The target was the ribonuclease P protein component from Flavobacteriales.

Target sequence: MSDNCFPKEEKLISRKQIRYLFSEGKRFYKHPINIIYCNSEVKLERGVQILIGASKKRFKKAYQRNKIKRLLREAYRLERKKFHEKSPPLYIGFLYANNKIESLDFLRIVIKEALNIISQEIKS

Starting nanobody, numbered sequentially along the chain: EVQLVESGGGLVQTGGSLRLSCTASGSISNFISIGWYRQVPGTQYELVAGINLFDLIVYEDSVKGRFTISRDNAKNTLYLQMNSLKPEDTGMYYCAGLLEGQSRLSWGQGTQVTVSS

Backbone model:
């Protein structure tokens, strides 16, 4: 049975890696998510590591931020399989930029489109 | 829509110090990342120092240990303390950042820093 857990190996948690992502990453916006991504500077164990963020300004209460982060993680988990099969090693940041907490179904569409954009950019 | 205004540039001798300020017309905490860029003659802008929304700081290698970036969210101001200045630090310094919901950096107008030998 396939496990849809979000493994620790797919989390971008190193301060050095996060600094590298923000320094070197290419950026685009796919409402309501700001995306930043780059090739990893070091070989990755799983190939793709992600960072998920939600602004304290937009979500004053921690439970709201945790809810949107869980939804984004789940949306990514549900859409990542095809992307991971073809992807070179990447760092990706998904930074939520809306006051409204969107549905899982809506966020899946946005994440799928963002991954497609990244796929097209890294093929060229 | 957010305007960034730099100040604090000027002429200084080698070994001197300058403090650059960048004031935002809106909340500086709305930036996913914000920092100081300088234009190297004949090339693209290079990031000198930056802060992201996780408060992680990055410095360009040649300024590490000499420059200190900081911000004051209450005053909507970003600072760059520049110590032990060298002639190669001469250039136009820009405050720039990526505002939430935008795909392109927002840029200030720049402030000239000139370091004489």
């Amino acid at each position: 049975m396939s496990d849809n857990c979000f493994p620790k190996e797919e989390k971008l948690i190193s301060r050095k890696q996060i600094r590298y992502l923000f320094s070197e990453g290419k950026r685009f916006y796919k409402h309501p998510i700001n995306i930043i991504y780059c090739n990893s500077e070091v070989k990755l164990e799983r190939g793709v590591q992600i960072l998920i963020g939600a602004s304290k300004k937009r979500f004053k209460k921690a439970y709201q931020r945790n809810k949107i982060k869980r939804l984004l993680r789940e949306a990514y988990r549900l859409e990542r399989k095809k992307f991971h099969e073809k992807s070179p090693p990447l760092y990706i940041g998904f930074l939520y930029a809306n006051n409204k907490i969107e549905s899982l179904d809506f966020l899946r569409i946005v994440i799928k489109e963002a991954l497609n954009i990244i796929s097209q950019e890294i093929k060229s | 829509e957010v305007q960034l205004v730099e100040s604090g540039g000027g002429l200084v001798q080698t070994g001197g110090s300058l403090r650059l300020s960048c004031t935002a017309s809106g909340s500086i905490s709305n930036f996913i990342s914000i920092g100081w860029y300088r234009q190297v003659p004949g090339t693209q802008y290079e990031l000198v120092a930056g802060i992201n929304l996780f408060d992680l700081i990055v410095y360009e290698d040649s300024v590490k240990g000499r420059f200190t970036i900081s911000r004051d969210n209450a005053k909507n101001t970003l600072y760059l303390q520049m110590n032990s200045l060298k002639p190669e630090d001469t250039g136009m310094y820009y405050c720039a950042g990526l505002l939430e919901g935008q795909s392109r950096l927002s840029w200030g107008q720049g402030t000239q820093v000139t370091v004489s030998s």

Every structure and binding outcome described here was computed, and none should be taken as an experimental result.

The first mutant combined p.Leu56Gln and p.Ile57Tyr, and the bottom line was poorer predicted binding than the starting design. In the binder's CDR2, Leu56 had rested against target Arg15 and Ile18, whereas glutamine only grazed Ile18. Ile57 had brushed target Arg19, and tyrosine found no stable partner. Binder Ile32 and Leu53 also lost contact with target Phe22. A polar amide may have been a poor cover for the greasy Ile18, though the two mutations could not be judged separately. The starting sequence remained the working design.

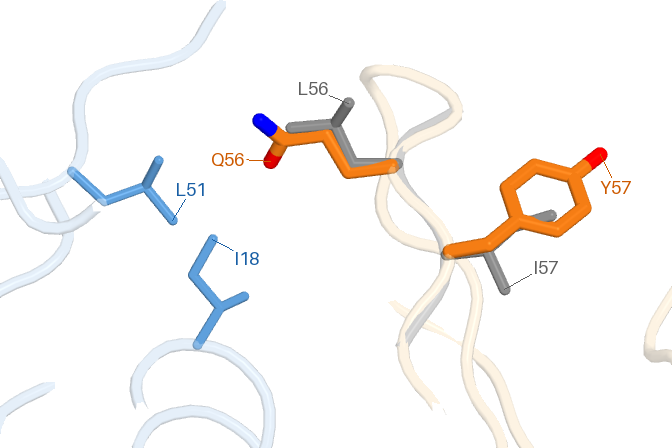
p.Leu56Gln and p.Ile57Tyr near target Ile18 and Leu51, with the old binder laid onto the new pose, old side chains in gray, new ones in orange and target residues in blue. Here and below, any dashes link polar atoms that lie close in one sampled model; the text counts only contacts that most of the models share.

Next came p.Ile32Phe in CDR1: a far worse binder, by prediction. Isoleucine had nestled against target Phe22, Asn34 and Leu95. With phenylalanine, the binder could not be placed reliably, so there were no new contacts to interpret. Perhaps the larger, rigid ring could not be accommodated with the surrounding residues as they then stood. The mutation was dropped.

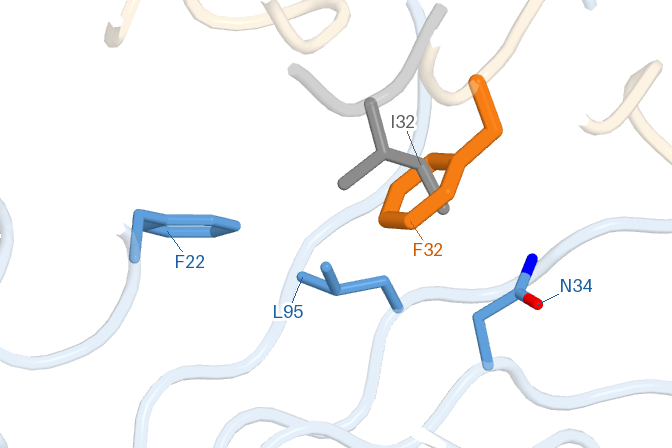
p.Ile32Phe with target Phe22, Asn34 and Leu95.

Modelled binding after p.Gly101Tyr was far worse than that of the working design. Gly101, in CDR3, had made a backbone hydrogen bond to target Asn34, and the tyrosine mutant gave no trustworthy pose. Glycine permits close approaches and backbone angles that other residues resist, and this loop may have relied on that freedom. Glycine was kept.

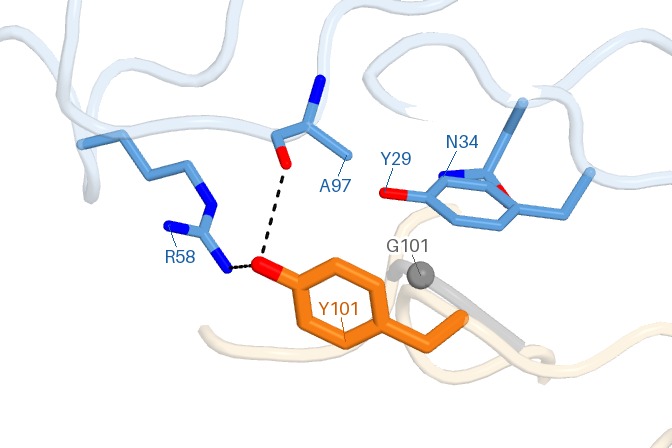
p.Gly101Tyr with target Tyr29, Asn34, Arg58 and Ala97.

The p.Ser103Leu mutant marked a large predicted regression from the working design. Serine at this CDR3 position had hydrogen-bonded to the backbone of target Tyr29, in a strand. Leucine has no hydroxyl to offer and takes up more room, and either difference could have mattered. With the mutant's placement uncertain, the cause stayed open, and serine was retained.

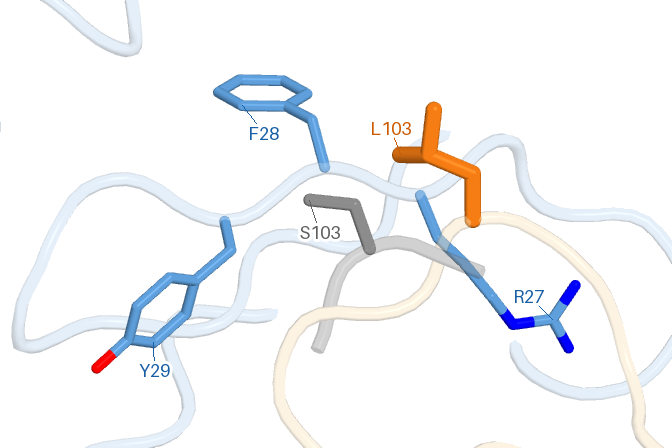
p.Ser103Leu with target Arg27, Phe28 and Tyr29.

The predicted affinity of the p.Leu56Met mutant came out ahead of the working design. Methionine preserved leucine's contacts with target Arg15 and Ile18 and reached Arg19 as well, while binder Ser103 settled against target Phe28. Arginine carries its charge at the end of a hydrocarbon stem, so a flexible, nonpolar side chain can lie along it. That probably suited methionine to this helical stretch of the target. The mutant became the working design.

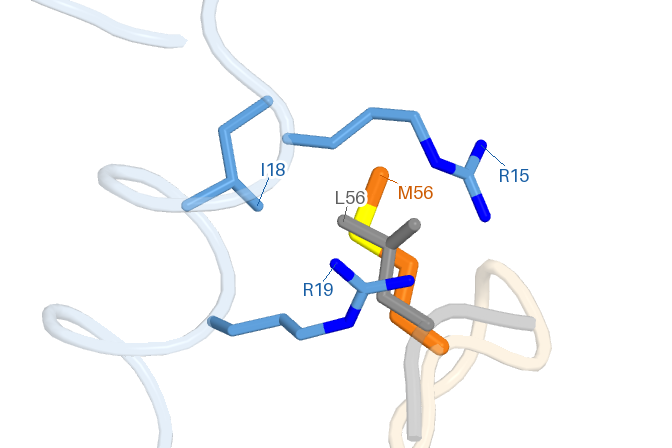
p.Leu56Met with target Arg15, Ile18 and Arg19.

After p.Leu105Ile, the binder was expected to bind more loosely. Both side chains lay against target Arg27 from CDR3, but the recently gained contact between binder Ser103 and target Phe28 disappeared. Isoleucine branches closer to the backbone than leucine and may have nudged the loop, although the contacts at position 105 itself did not explain the loss. Leucine stayed.

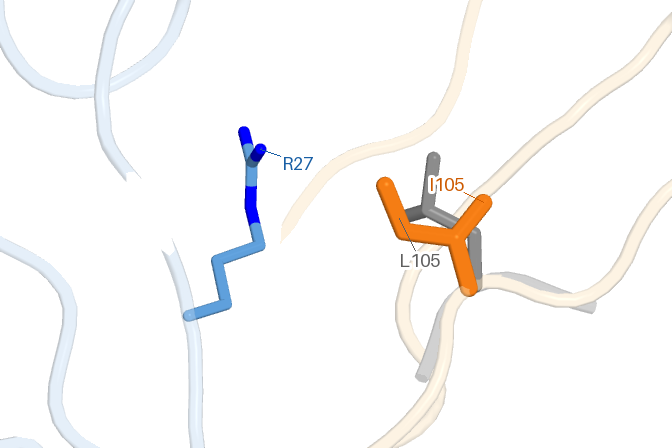
p.Leu105Ile with target Arg27.

For p.Asn30Ser together with p.Asn52Ile, the verdict was greatly improved predicted binding. In CDR1, serine kept the hydrogen bond that Asn30 had made to target Lys57 but gave up the packing against it. In CDR2, Asn52 had touched target Phe22, and isoleucine covered both Phe22 and Ile18.

The effects spread further. Binder Ser33 met target Phe22, framework Tyr37 hydrogen-bonded to the Phe22 backbone, and framework Leu47 made a backbone hydrogen bond with target Arg19. Meanwhile binder Ile32 left Phe22, and binder Phe54 left both Phe22 and target Leu51. Replacing an amide with a hydrocarbon beside two hydrophobic residues was a plausible source of the gain, but neither mutation was tried alone. Both entered the working design.

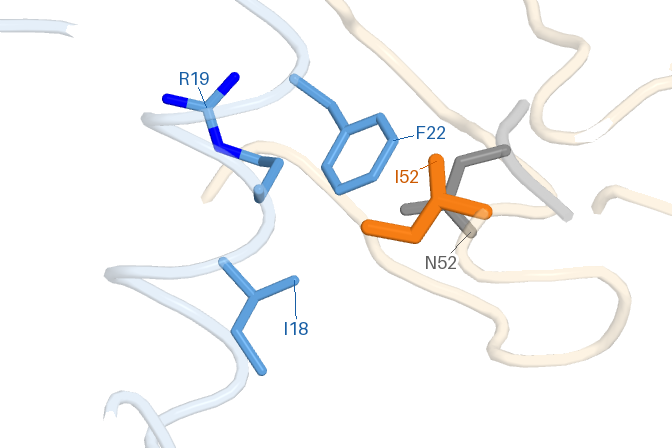
p.Asn52Ile with target Ile18, Arg19 and Phe22.

The following mutant paired p.Ser27Tyr with p.Leu105Tyr: a worse binder in the model. Ser27, in CDR1, had scarcely reached target Lys57, and tyrosine now leaned on it. Tyr105 maintained leucine's contact with target Arg27 and added a hydrogen bond to the backbone of target Phe22. These richer contacts did not account for the decline, which could have come from either mutation. Neither was kept.

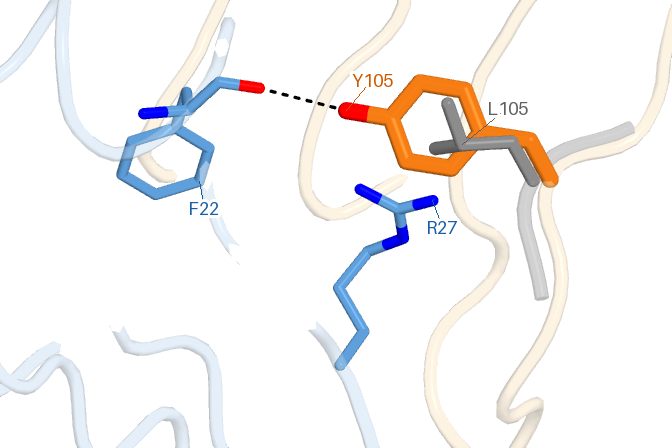
p.Leu105Tyr with target Phe22 and Arg27.

Computed binding after p.Leu53Val was on par with that of the working design. Leucine in this CDR2 position had touched target Ile18, Phe22 and Leu51, and the shorter valine held on to Phe22 and Leu51. The reach to Ile18 seemed dispensable, possibly because binder Ile52 already covered that residue. With nothing gained, leucine remained.

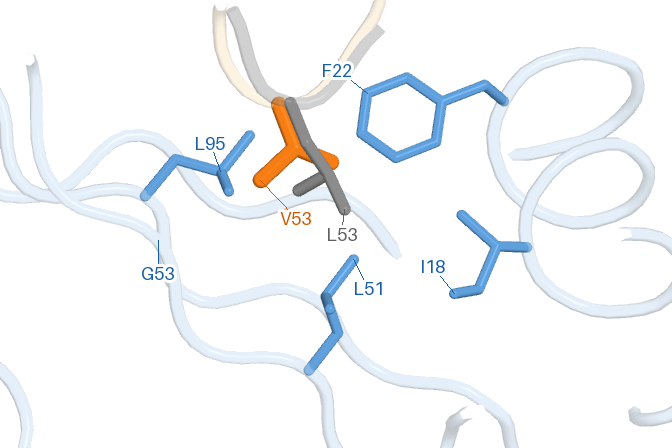
p.Leu53Val with target Ile18, Phe22, Leu51, Gly53 and Leu95.

The p.Tyr59Phe mutant showed essentially no predicted change from the working design. Tyrosine and phenylalanine both merely skimmed target Arg19 from the end of CDR2, so the hydroxyl apparently contributed little. Binder Val58 picked up a contact with target Arg15 without shifting the outcome, and the mutation was not adopted.

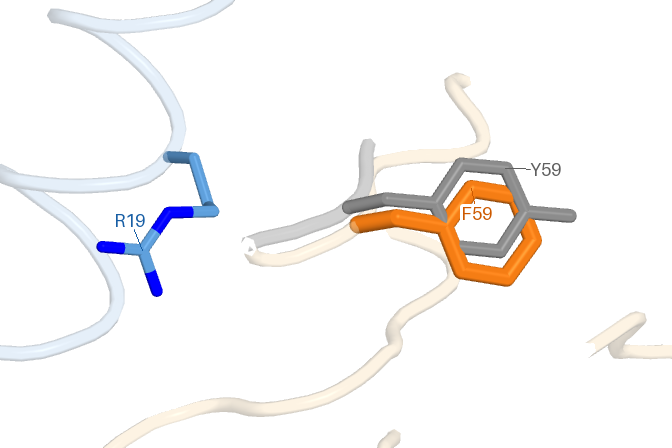
p.Tyr59Phe with target Arg19.

With p.Tyr59Leu and p.Gln102Ala, the modelled affinity came out about even with the working design. Leucine was as marginal a neighbour of target Arg19 as tyrosine had been. In CDR3, alanine preserved the hydrogen bond that Gln102 had made to target Asn34. That bond used the binder's backbone, which would explain why trimming the side chain left it intact. The working design was unchanged.

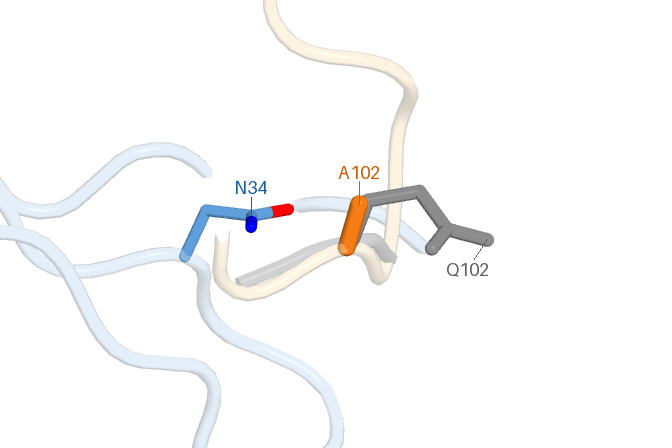
p.Gln102Ala with target Asn34.

After p.Ile32Phe was tried again, this time alongside Ser30, Ile52 and Met56, the binder was predicted to bind more tightly. Ile32 had by now been touching only target Asn34 and Leu95. Phenylalanine kept those and spread across target Ser55, Tyr96 and Ala97. Binder Leu53 traded target Phe22 for Gly53, binder Phe54 traded target Ala54 for Lys56, and binder Val58 met target Arg15. Binder Glu100 stopped packing against target Arg58.

The same mutation had been very damaging in the starting design, so its value depended on the mutations made since. One reading was that position 32, having moved off target Phe22, now faced a surface with room for a flat ring. Phe32 joined the working design.

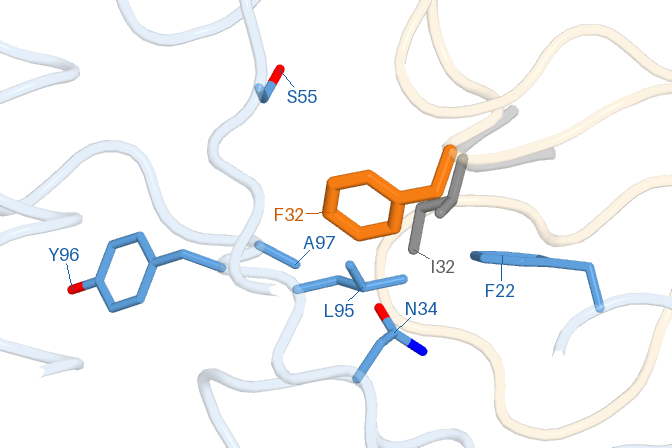
p.Ile32Phe with target Phe22, Asn34, Ser55, Leu95, Tyr96 and Ala97.

The upshot of p.Phe32Trp was that predicted binding hardly moved. Tryptophan retained all of phenylalanine's partners, extended to target Gly53 and Ala54, and hydrogen-bonded to target Asn34. Elsewhere, binder Leu47 slipped off target Phe22. The site evidently had space for a larger aromatic group, but the extra coverage brought no net benefit, and phenylalanine stayed.

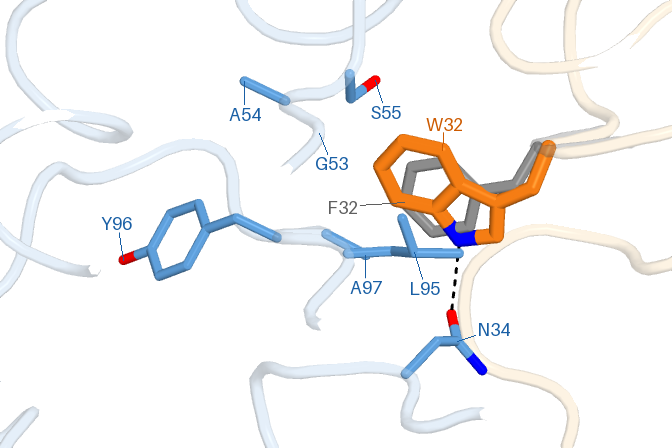
p.Phe32Trp with target Asn34, Gly53, Ala54, Ser55, Leu95, Tyr96 and Ala97.

Then came p.Val58Asp with p.Leu98Gln: a weaker binder, as computed. Val58, in CDR2, had lain against target Arg15 and Arg19, and aspartate formed salt bridges with both. In CDR3, glutamine kept leucine's packing on target Arg27 and added a hydrogen bond to it. However, binder Phe32 shifted onto target Phe22 and away from Ser55, Tyr96 and Ala97, while binder Phe54 gained target Gly53 and Ala54.

Polar groups must shed water to pair up, so exposed salt bridges and hydrogen bonds often return less than they seem to promise. That cost, or the displacement of Phe32, may have outweighed the new bonds. The blame could not be assigned to either mutation, and both were discarded.

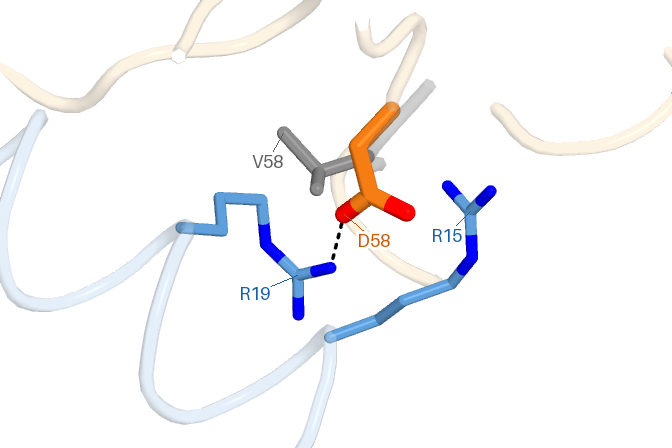
p.Val58Asp with target Arg15 and Arg19.

Expected binding after p.Met56Val was about level with that of the working design. Methionine had been packing against target Arg15 and Ile18, which valine only just reached, and the salt bridge between binder Asp55 and target Lys56 was lost. The contacts alone did not explain why this cost so little. Methionine's earlier advantage over leucine may have counted for less once the interface had rearranged. Met56 was retained.

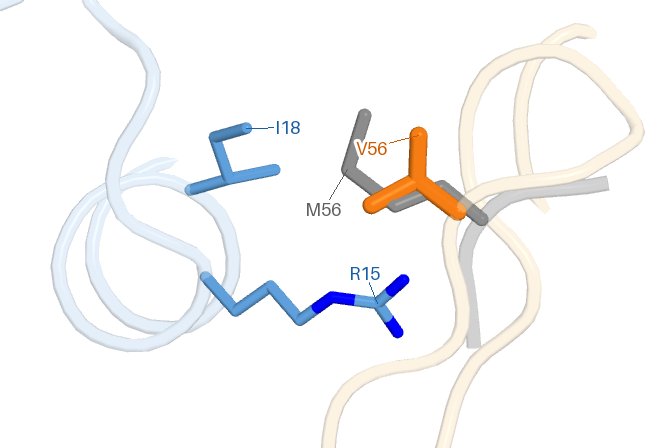
p.Met56Val with target Arg15 and Ile18.

The mutant carrying p.Phe54His and p.Gly101Thr was a predicted step back from the working design. In CDR2, Phe54 had covered target Ser55 and Lys56, and histidine kept only Lys56. Threonine lost glycine's backbone hydrogen bond to target Asn34 and made just glancing contact with target Tyr29, Asn34, Arg58 and Ala97. Neighbouring binder Glu100 took up a backbone bond to Asn34 and packed against Arg58 again. The result fitted the earlier suggestion that position 101 had little tolerance for a side chain, though histidine may have contributed too. Neither mutation was carried forward.

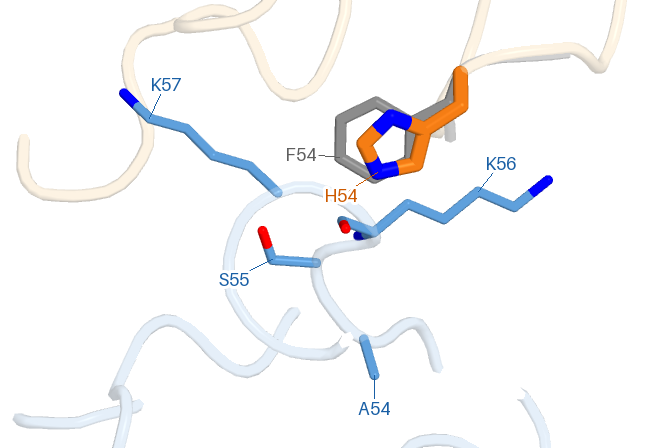
p.Phe54His with target Ala54, Ser55, Lys56 and Lys57.

The best design overall therefore carried p.Asn30Ser, p.Ile32Phe, p.Asn52Ile and p.Leu56Met. It was predicted to bind far better than the starting nanobody, with a confidently modelled interface.

Final sequence: EVQLVESGGGLVQTGGSLRLSCTASGSISSFFSIGWYRQVPGTQYELVAGIILFDMIVYEDSVKGRFTISRDNAKNTLYLQMNSLKPEDTGMYYCAGLLEGQSRLSWGQGTQVTVSS

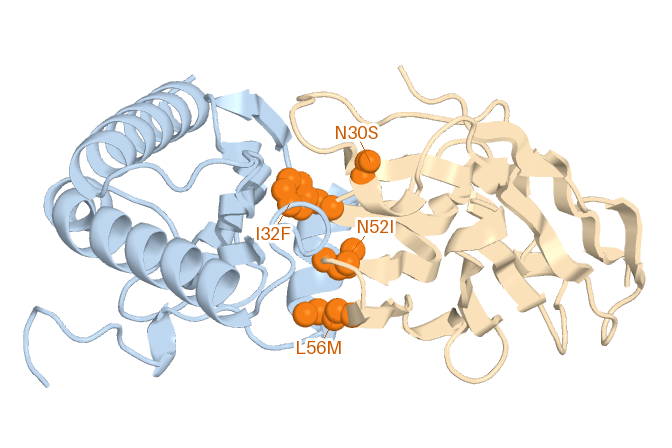
The whole final complex, with the target in pale blue, the binder in pale orange and the side chains that differ from the start as orange spheres.

Taken together, the predictions favored nonpolar side chains against the target's helix from Arg15 to Ser23. Binder Ile52 covered Ile18 and Phe22, Met56 and Val58 lay along Ile18 and the arginines, and framework Tyr37 and Leu47 added hydrogen bonds. On the neighbouring surface around target Leu95, they favored an aromatic residue at binder position 32, but only with the earlier mutations in place. In CDR3, they favored glycine at 101 for its backbone bond to target Asn34, serine at 103, and leucine at 105 against target Arg27. Binder positions 53, 59 and 102 tolerated the smaller side chains tried, as did 56 in the final background.

The modelled interface also paired binder Asp55, Asp61 and Glu100 with target Lys56, Lys16 and Arg58, respectively, although these acidic residues were never varied. Even so, the target's positive charge did not make added polarity a safe choice, since the mutants that put polar residues at 54, 56, 58 or 98 all fared worse, each alongside a second mutation. The predictions argued against those combinations, against bulk at 101 and 103, and against judging a mutation by its new contacts alone.